# A nanobody on the β-strands of a DUF4019 protein

The starting design is a 114-residue nanobody lying across the β-strands of a bacterial DUF4019 domain-containing protein, using all three CDRs and part of its framework. Every structure and binding outcome here is a prediction from modeled complexes, not a measurement.

Target: MKPVLLSLACFGLLNFLPAQAAAPDGVEKAKLAAQHWLALTDRQQYAQSWQQAAGFFKASIPQSTWVKALKTNRAPLGRLKSRQLKFSAFTKTLPKAPKGNYVLLHYRSVFERQANVTETVTTLLDKGGVWRVAGYSIQR

Starting nanobody: QVQLVESGGGLVQAGGSLRLSCAASGSSFTPLIMGWYRQAPGKQRELVAAISSNGLTDYADSVKGRFTLSRDNAKNTVYLQMNSLKPEDTAVYYCNVFIFGPYWGQGTQVTVSS

Folding the sequences together gives this model.
Amino acid sequence: MKPVLLSLACFGLLNFLPAQAAAPDGVEKAKLAAQHWLALTDRQQYAQSWQQAAGFFKASIPQSTWVKALKTNRAPLGRLKSRQLKFSAFTKTLPKAPKGNYVLLHYRSVFERQANVTETVTTLLDKGGVWRVAGYSIQR
Amino acid sequence: QVQLVESGGGLVQAGGSLRLSCAASGSSFTPLIMGWYRQAPGKQRELVAAISSNGLTDYADSVKGRFTLSRDNAKNTVYLQMNSLKPEDTAVYYCNVFIFGPYWGQGTQVTVSS
């Protein structure tokens, strides 16, 4: 019986891909939460946008005050033409807010009556492990 | 209580360069977004560039490849390097930082002569 030559060239070269900056846990969920929430504002469902916001947000502003703010600041812009998420940033701390997990989302948007709008959405990992909107700012 | 100190504007020939800087003081928090807007006479204000606290950038299409935004988080300072300047870049340039809301500088004039 001839001996069988076992040749196993097993080399992985350990391909150390450069360490990608790991996305903070839930950044993709935060993007989806912001997208769904923004759709409520685009459809003028302002009361629902308050109802679906984070508990921290709802504790800091009454629903009627929020609805008035969006009627004053969002509604005059008219129909959304385009919205592009340009970047997101994660933090555990914001001034005058509880320590937590926050994702801030920076959009460039075009509306029927106003081009070159910056929308900033702040999301929070809320009670029950669900990402919800905790802040919204429009700059033009 | 956030104060913004802008510098670096001025007059330059087309094809030249300028470097704008803006230092934010009066807050212990690192701003999540820093950047620049500009407003030319008779035009609406527009975003030029924004940079996140961890270095992610957004550039207006009109400045991509010519302008570079960077920041120094230890100094809470943002820098705009403006190369290959065109007359169309003539505007008042406003520093902008976002912490939980926007803060604006007083503006610095950039004038590009042909």

Numbering is sequential along each chain, not by an antibody scheme. CDR1 covers target Leu104 and the loop around Pro95, CDR2 gathers around target Phe87, and CDR3 reaches from that loop to target Gln139. Substitutions are always in the binder, and each design is compared with the parent sequence, the best one so far.

## The CDRs over target Leu104 and Pro95

The first design is p.Ile51Phe/p.Ile99Gln. Binder Ile51 grazes target Phe87, while Ile99 rests on target Pro95. The result is a large predicted loss. Both replacements keep those contacts, and although binder Ile33 slips off target His106, the contacts do little to explain the drop.

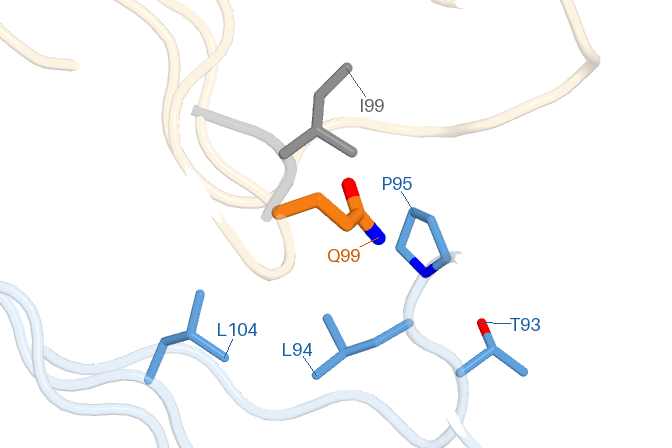
Binder p.Ile99Gln near target Pro95 and Leu94, with the old side chain gray, the new one orange and target residues blue. Each close-up shows one of several predicted models, with close polar atoms joined by dashes; the text follows the consensus of the predictions, so the two can differ.

In p.Leu32Tyr/p.Ile99Phe, aromatics replace Leu32, which lies against target Thr91 and Leu104, and Ile99 beside target Pro95. The pair is predicted to be severely damaging. No reliable binding arrangement emerges, perhaps because one or both rings lack room.

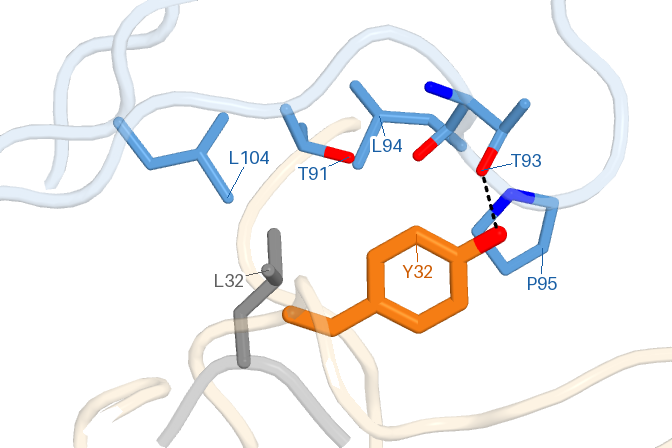
Binder p.Leu32Tyr near target Thr91 and Leu104.

Next, p.Ile51Val/p.Phe98Ile shortens the marginal Ile51 and removes a ring that covers target Leu104, Thr120 and Ser137. This is predicted to destabilize the complex greatly. The model cannot place the binder with confidence, leaving the cause open.

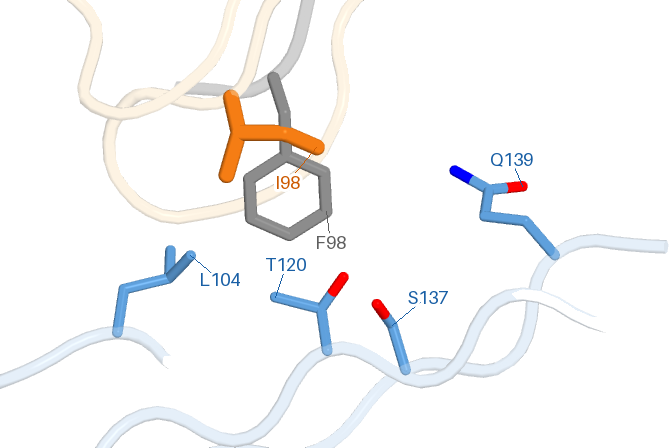
Binder p.Phe98Ile near target Leu104, Thr120 and Ser137.

With p.Ile33Phe/p.Ser53Asn, the outgoing Ile33 touches target Phe87, Leu104 and His106, whereas Ser53 has no lasting contact. The combination is predicted to be advantageous and becomes the parent sequence. Phe33 keeps the old partners and adds target Ala89, Leu105 and Thr120; Asn53 only brushes target Ala89. A broad ring probably covers this patch more fully, though its effect is not isolated.

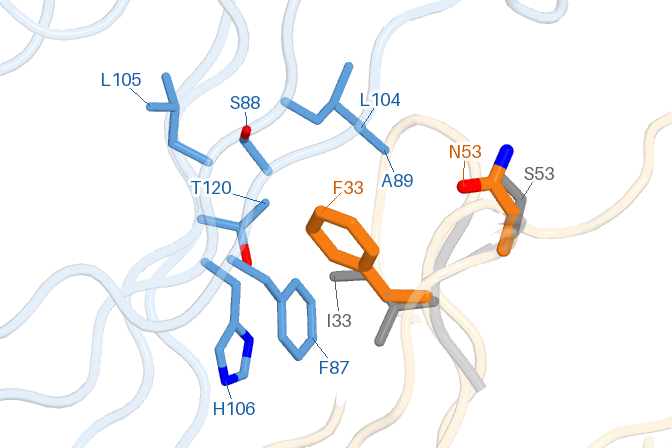
Binder p.Ile33Phe/p.Ser53Asn among target Phe87, Ala89, Leu104, His106 and Thr120.

## Target Phe87 and the Leu94 patch

The p.Ser52Phe/p.Thr57Ile design alters Ser52, which sits against target Phe87, and Thr57, which just reaches it. A large predicted loss follows, with no dependable docking. Crowding is plausible, since a phenyl ring needs far more space than a serine hydroxyl.

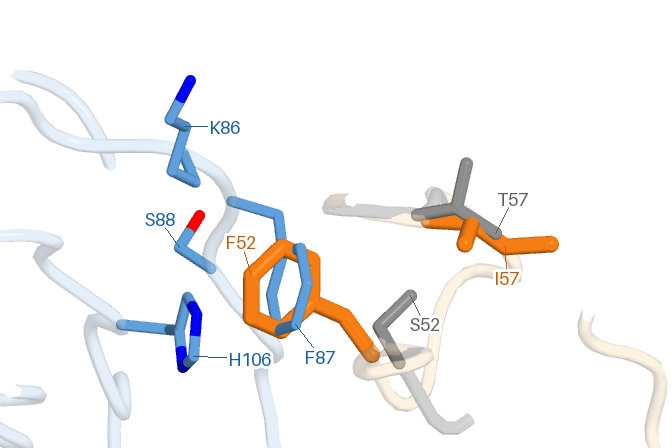
Binder p.Ser52Phe/p.Thr57Ile, overlaid on the earlier design's pose, near target Phe87 and Ser88.

In p.Phe29Leu/p.Phe100Tyr, the original Phe29 lies along target Thr93, Leu94 and Pro95, and Phe100 meets target Phe56, Leu94 and Thr122. The pair is predicted to be tolerated, with essentially no change, so the parent sequence stays. Tyr100 adds a hydrogen bond to the backbone of target Ala134, while Leu29 retains only target Pro95. The new bond and the reduced packing may cancel.

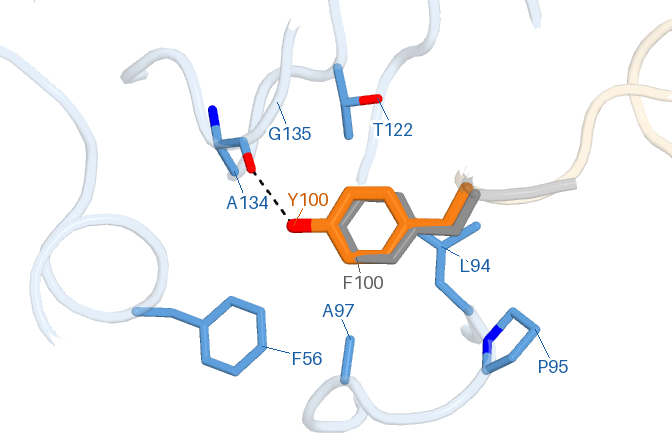
Binder p.Phe100Tyr near target Phe56, Leu94, Thr122 and Ala134.

Then p.Phe29Ile/p.Phe33Tyr replaces that same Phe29 and adds a hydroxyl to the ring over target Phe87, Leu104 and His106. The design is predicted to be strongly damaging. Ile29 loses steady contact, and Tyr33 hydrogen-bonds to the backbone of target Leu105 but gives up target Ala89 and His106. Binder Tyr37 and Arg45 also lose hydrogen bonds, suggesting a wider shift that the new bond cannot repay.

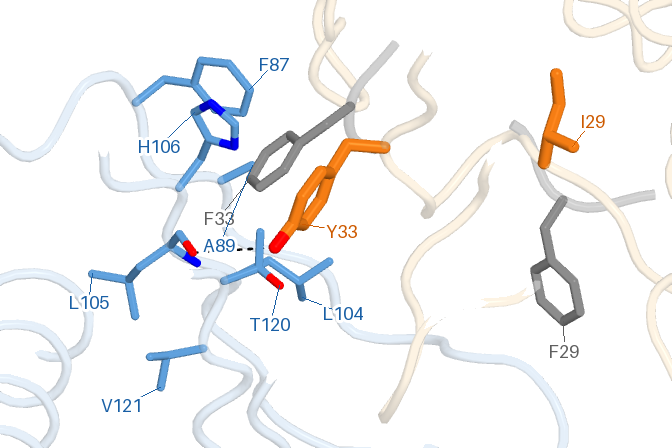
Binder p.Phe33Tyr/p.Phe29Ile, shown with target Phe87, Leu104, Leu105 and His106.

## Across the strands, from target Lys86 to Gln139

The p.Leu56Glu/p.Phe98Asn design swaps two hydrophobic residues: Leu56 on target Phe87, and Phe98 over target Leu104, Thr120 and Ser137. It brings a predicted gain and is carried forward. Glu56 still leans on target Phe87, and Asn98 hydrogen-bonds to target Thr120 and Ser137, although binder Arg45 lets go of target Arg140. An amide may suit those hydroxyls better than phenylalanine or the earlier isoleucine, but Glu56 could also contribute.

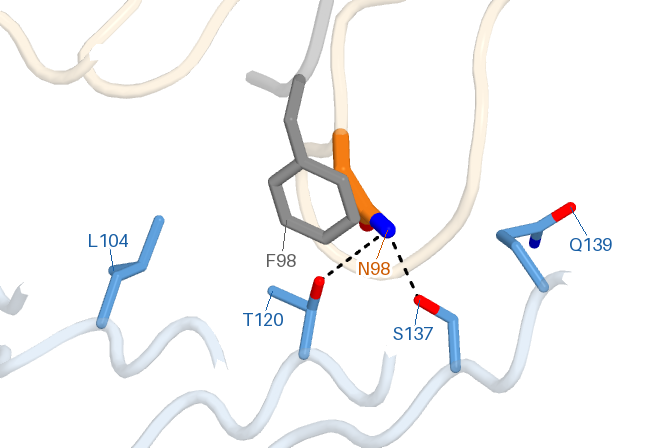
Binder p.Phe98Asn near target Thr120 and Ser137.

For p.Leu32Ile/p.Phe33Leu, the starting contacts are Leu32 on target Ala89, Thr91 and Leu104, and Phe33 spread between target Phe87 and Thr120. These substitutions are predicted to destabilize the complex substantially. Ile32 loses target Ala89, Leu33 keeps only target Phe87 and Leu104, and binder Asn98 drops its hydrogen bond to target Thr120. Hydrophobicity alone seems insufficient without the ring's breadth.

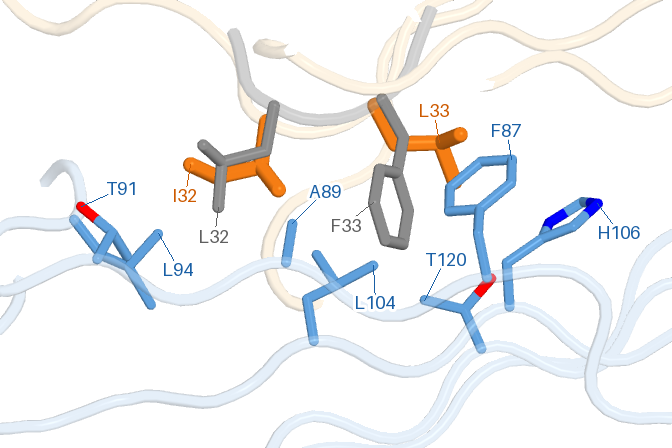
Binder p.Phe33Leu/p.Leu32Ile near target Phe87, Ala89, Thr91 and Leu104.

In p.Asp58Ser/p.Pro102Ser, serines replace Asp58, which forms a salt bridge with target Arg108 and a hydrogen bond with target His106, and Pro102, which touches target Gln139. The predicted loss is large, and the binder finds no convincing position. Removing a negative charge beside target Lys86 and Arg108 is a likely reason, though Ser102 may share the blame.

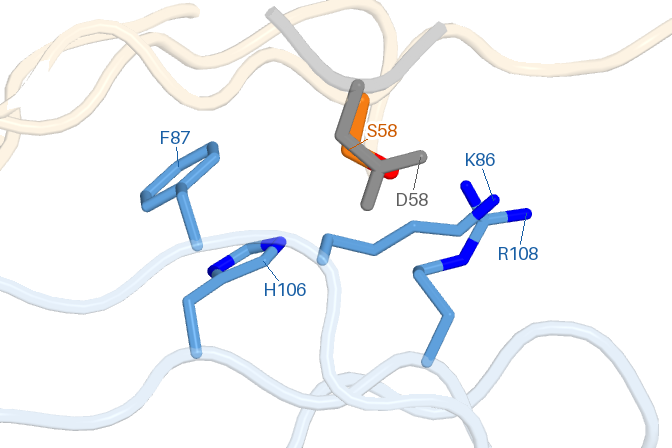
Binder p.Asp58Ser, overlaid on the earlier design's pose, near target Lys86, His106 and Arg108.

With p.Thr57Trp/p.Pro102Leu, larger residues take over from Thr57, at the fringe of target Phe87, and Pro102, against target Gln139. This is predicted to be highly damaging. Both positions keep the same partners and binder Ala50 regains target Phe87, so the contacts offer no clear explanation.

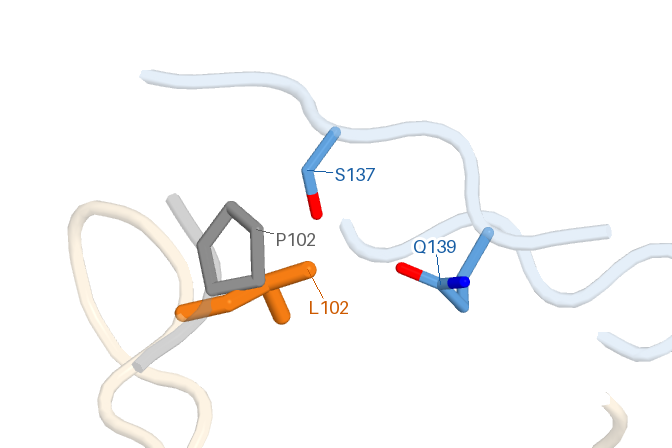
Binder p.Pro102Leu near target Ser137 and Gln139.

## CDR3 and the CDR2 turn

The p.Asn53Ile/p.Phe100Tyr/p.Pro102Asp design changes Asn53, which skims target Ala89; Phe100, nestled among residues including target Phe56, Leu94 and Thr122; and Pro102, on target Gln139. Together they are predicted to stabilize the complex, giving a new parent sequence. Ile53 stays peripheral, Tyr100 again bonds to the backbone of target Ala134, and Asp102 hydrogen-bonds to target Ser137 and Gln139, while binder Asn98 leaves target Thr120. The carboxylate may reach polar partners that proline, leucine and the shorter serine serve poorly, but no substitution can be credited alone.

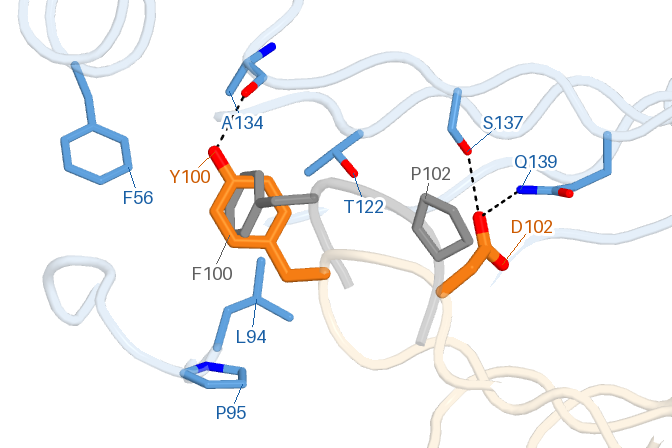
Binder p.Phe100Tyr/p.Pro102Asp near target Leu94, Ala134, Ser137 and Gln139.

In p.Phe29Glu/p.Ile99Leu/p.Tyr100Val, the outgoing Phe29 and Ile99 both touch target Pro95, and Tyr100 spans target Phe56, Leu94, Ala97, Thr122 and Ala134. The outcome is a predicted loss. Glu29 trades its packing for a hydrogen bond to target Thr93, Leu99 stays on target Pro95, and Val100 reaches only target Leu94 and Pro95. Losing both rings and the backbone hydrogen bond probably outweighs the new polar contact.

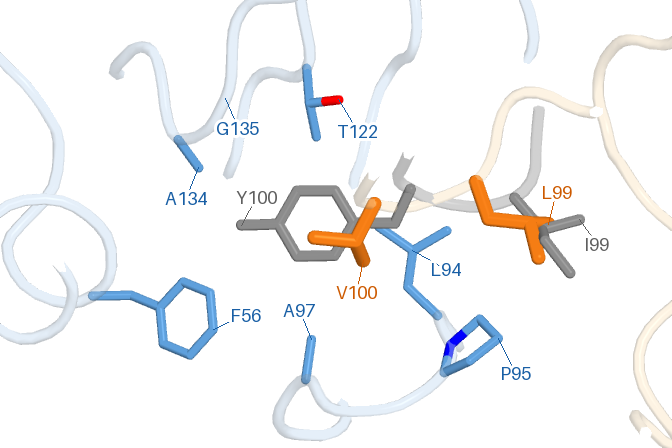
Binder p.Tyr100Val/p.Ile99Leu near target Phe56, Leu94, Pro95 and Ala134.

Next, p.Ser52Thr/p.Asn54Gly adds a methyl group to Ser52, against target Phe87, and removes the side chain of Asn54, which grazes target Ser88. A large loss is predicted. Thr52 keeps its partner, Gly54 makes no stable contact, and binder Asp58 no longer packs against target His106. These modest shifts do not readily account for so large an effect.

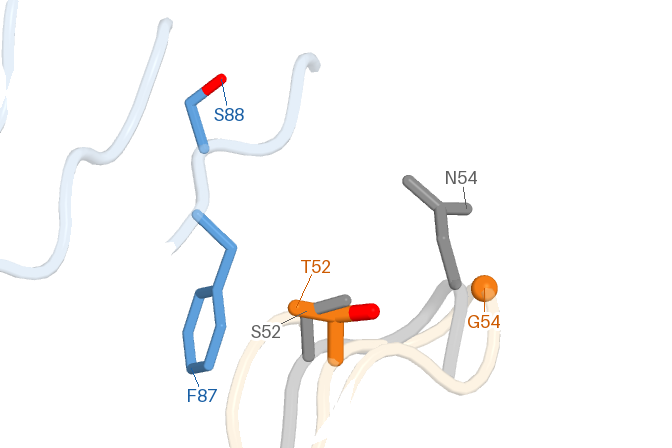
Binder p.Ser52Thr/p.Asn54Gly near target Phe87 and Ser88.

The p.Ser52Thr/p.Tyr59Arg design pairs the same substitution beside target Phe87 with replacement of Tyr59, which lightly touches target Arg108. It is predicted to destabilize the complex severely, and no trustworthy arrangement is found. Arg59 might repel target Arg108, but the recurring losses with larger residues at binder position 52 also suggest tight space there.

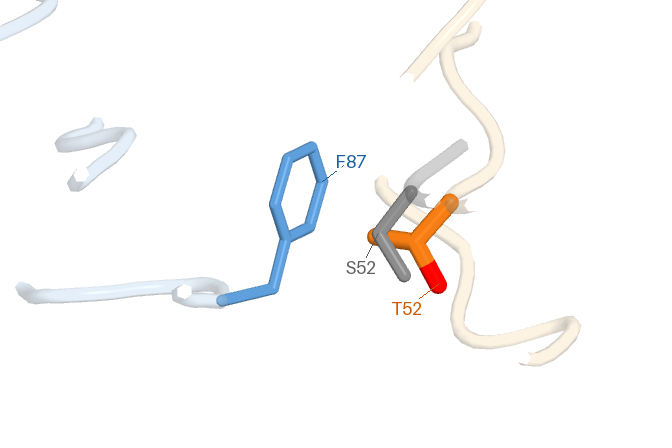
Binder p.Ser52Thr beside target Phe87.

## The interface as a whole

The best design is p.Ile33Phe/p.Ser53Ile/p.Leu56Glu/p.Phe98Asn/p.Phe100Tyr/p.Pro102Asp relative to the start, with a large predicted gain and a confidently modeled interface.

Its sequence: QVQLVESGGGLVQAGGSLRLSCAASGSSFTPLFMGWYRQAPGKQRELVAAISINGETDYADSVKGRFTLSRDNAKNTVYLQMNSLKPEDTAVYYCNVNIYGDYWGQGTQVTVSS

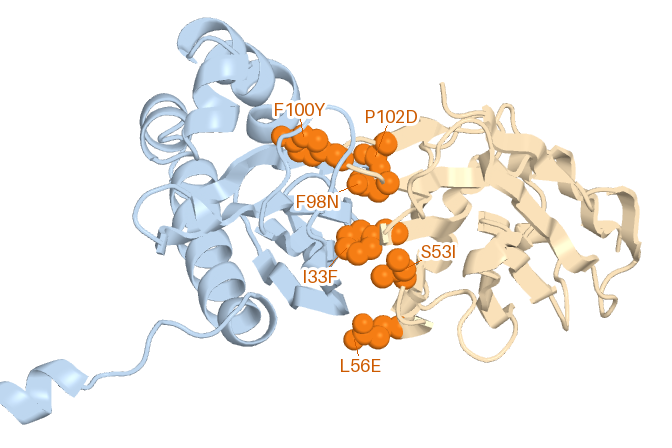
The whole final complex, with the target pale blue, the binder pale orange and side chains that differ from the start as orange spheres.

The predictions favor aromatic cover on the target's hydrophobic patches: binder Phe33 over target Phe87, Leu104 and His106, and binder Tyr100 by target Phe56 and Leu94, bonded to the Ala134 backbone. Binder Leu32 supports the first patch, while Phe29 and Ile99 cover target Pro95.

Around those patches, they favor polar partners: binder Asp58 against target Lys86, His106 and Arg108, and binder Asp102 at target Ser137 and Gln139. Framework Tyr37 and Gln44 hydrogen-bond to target Thr118 and Gln114. Binder Glu56 and Asn98 belong to the favored combination, although Asn98's contacts do not persist.

The modeled losses argue against enlarging binder Ser52 or Thr57, removing the charge at 58, using aliphatic residues at 33 or 100, or adding a hydroxyl at 33. Because every design combines substitutions, these preferences remain inferences rather than isolated effects.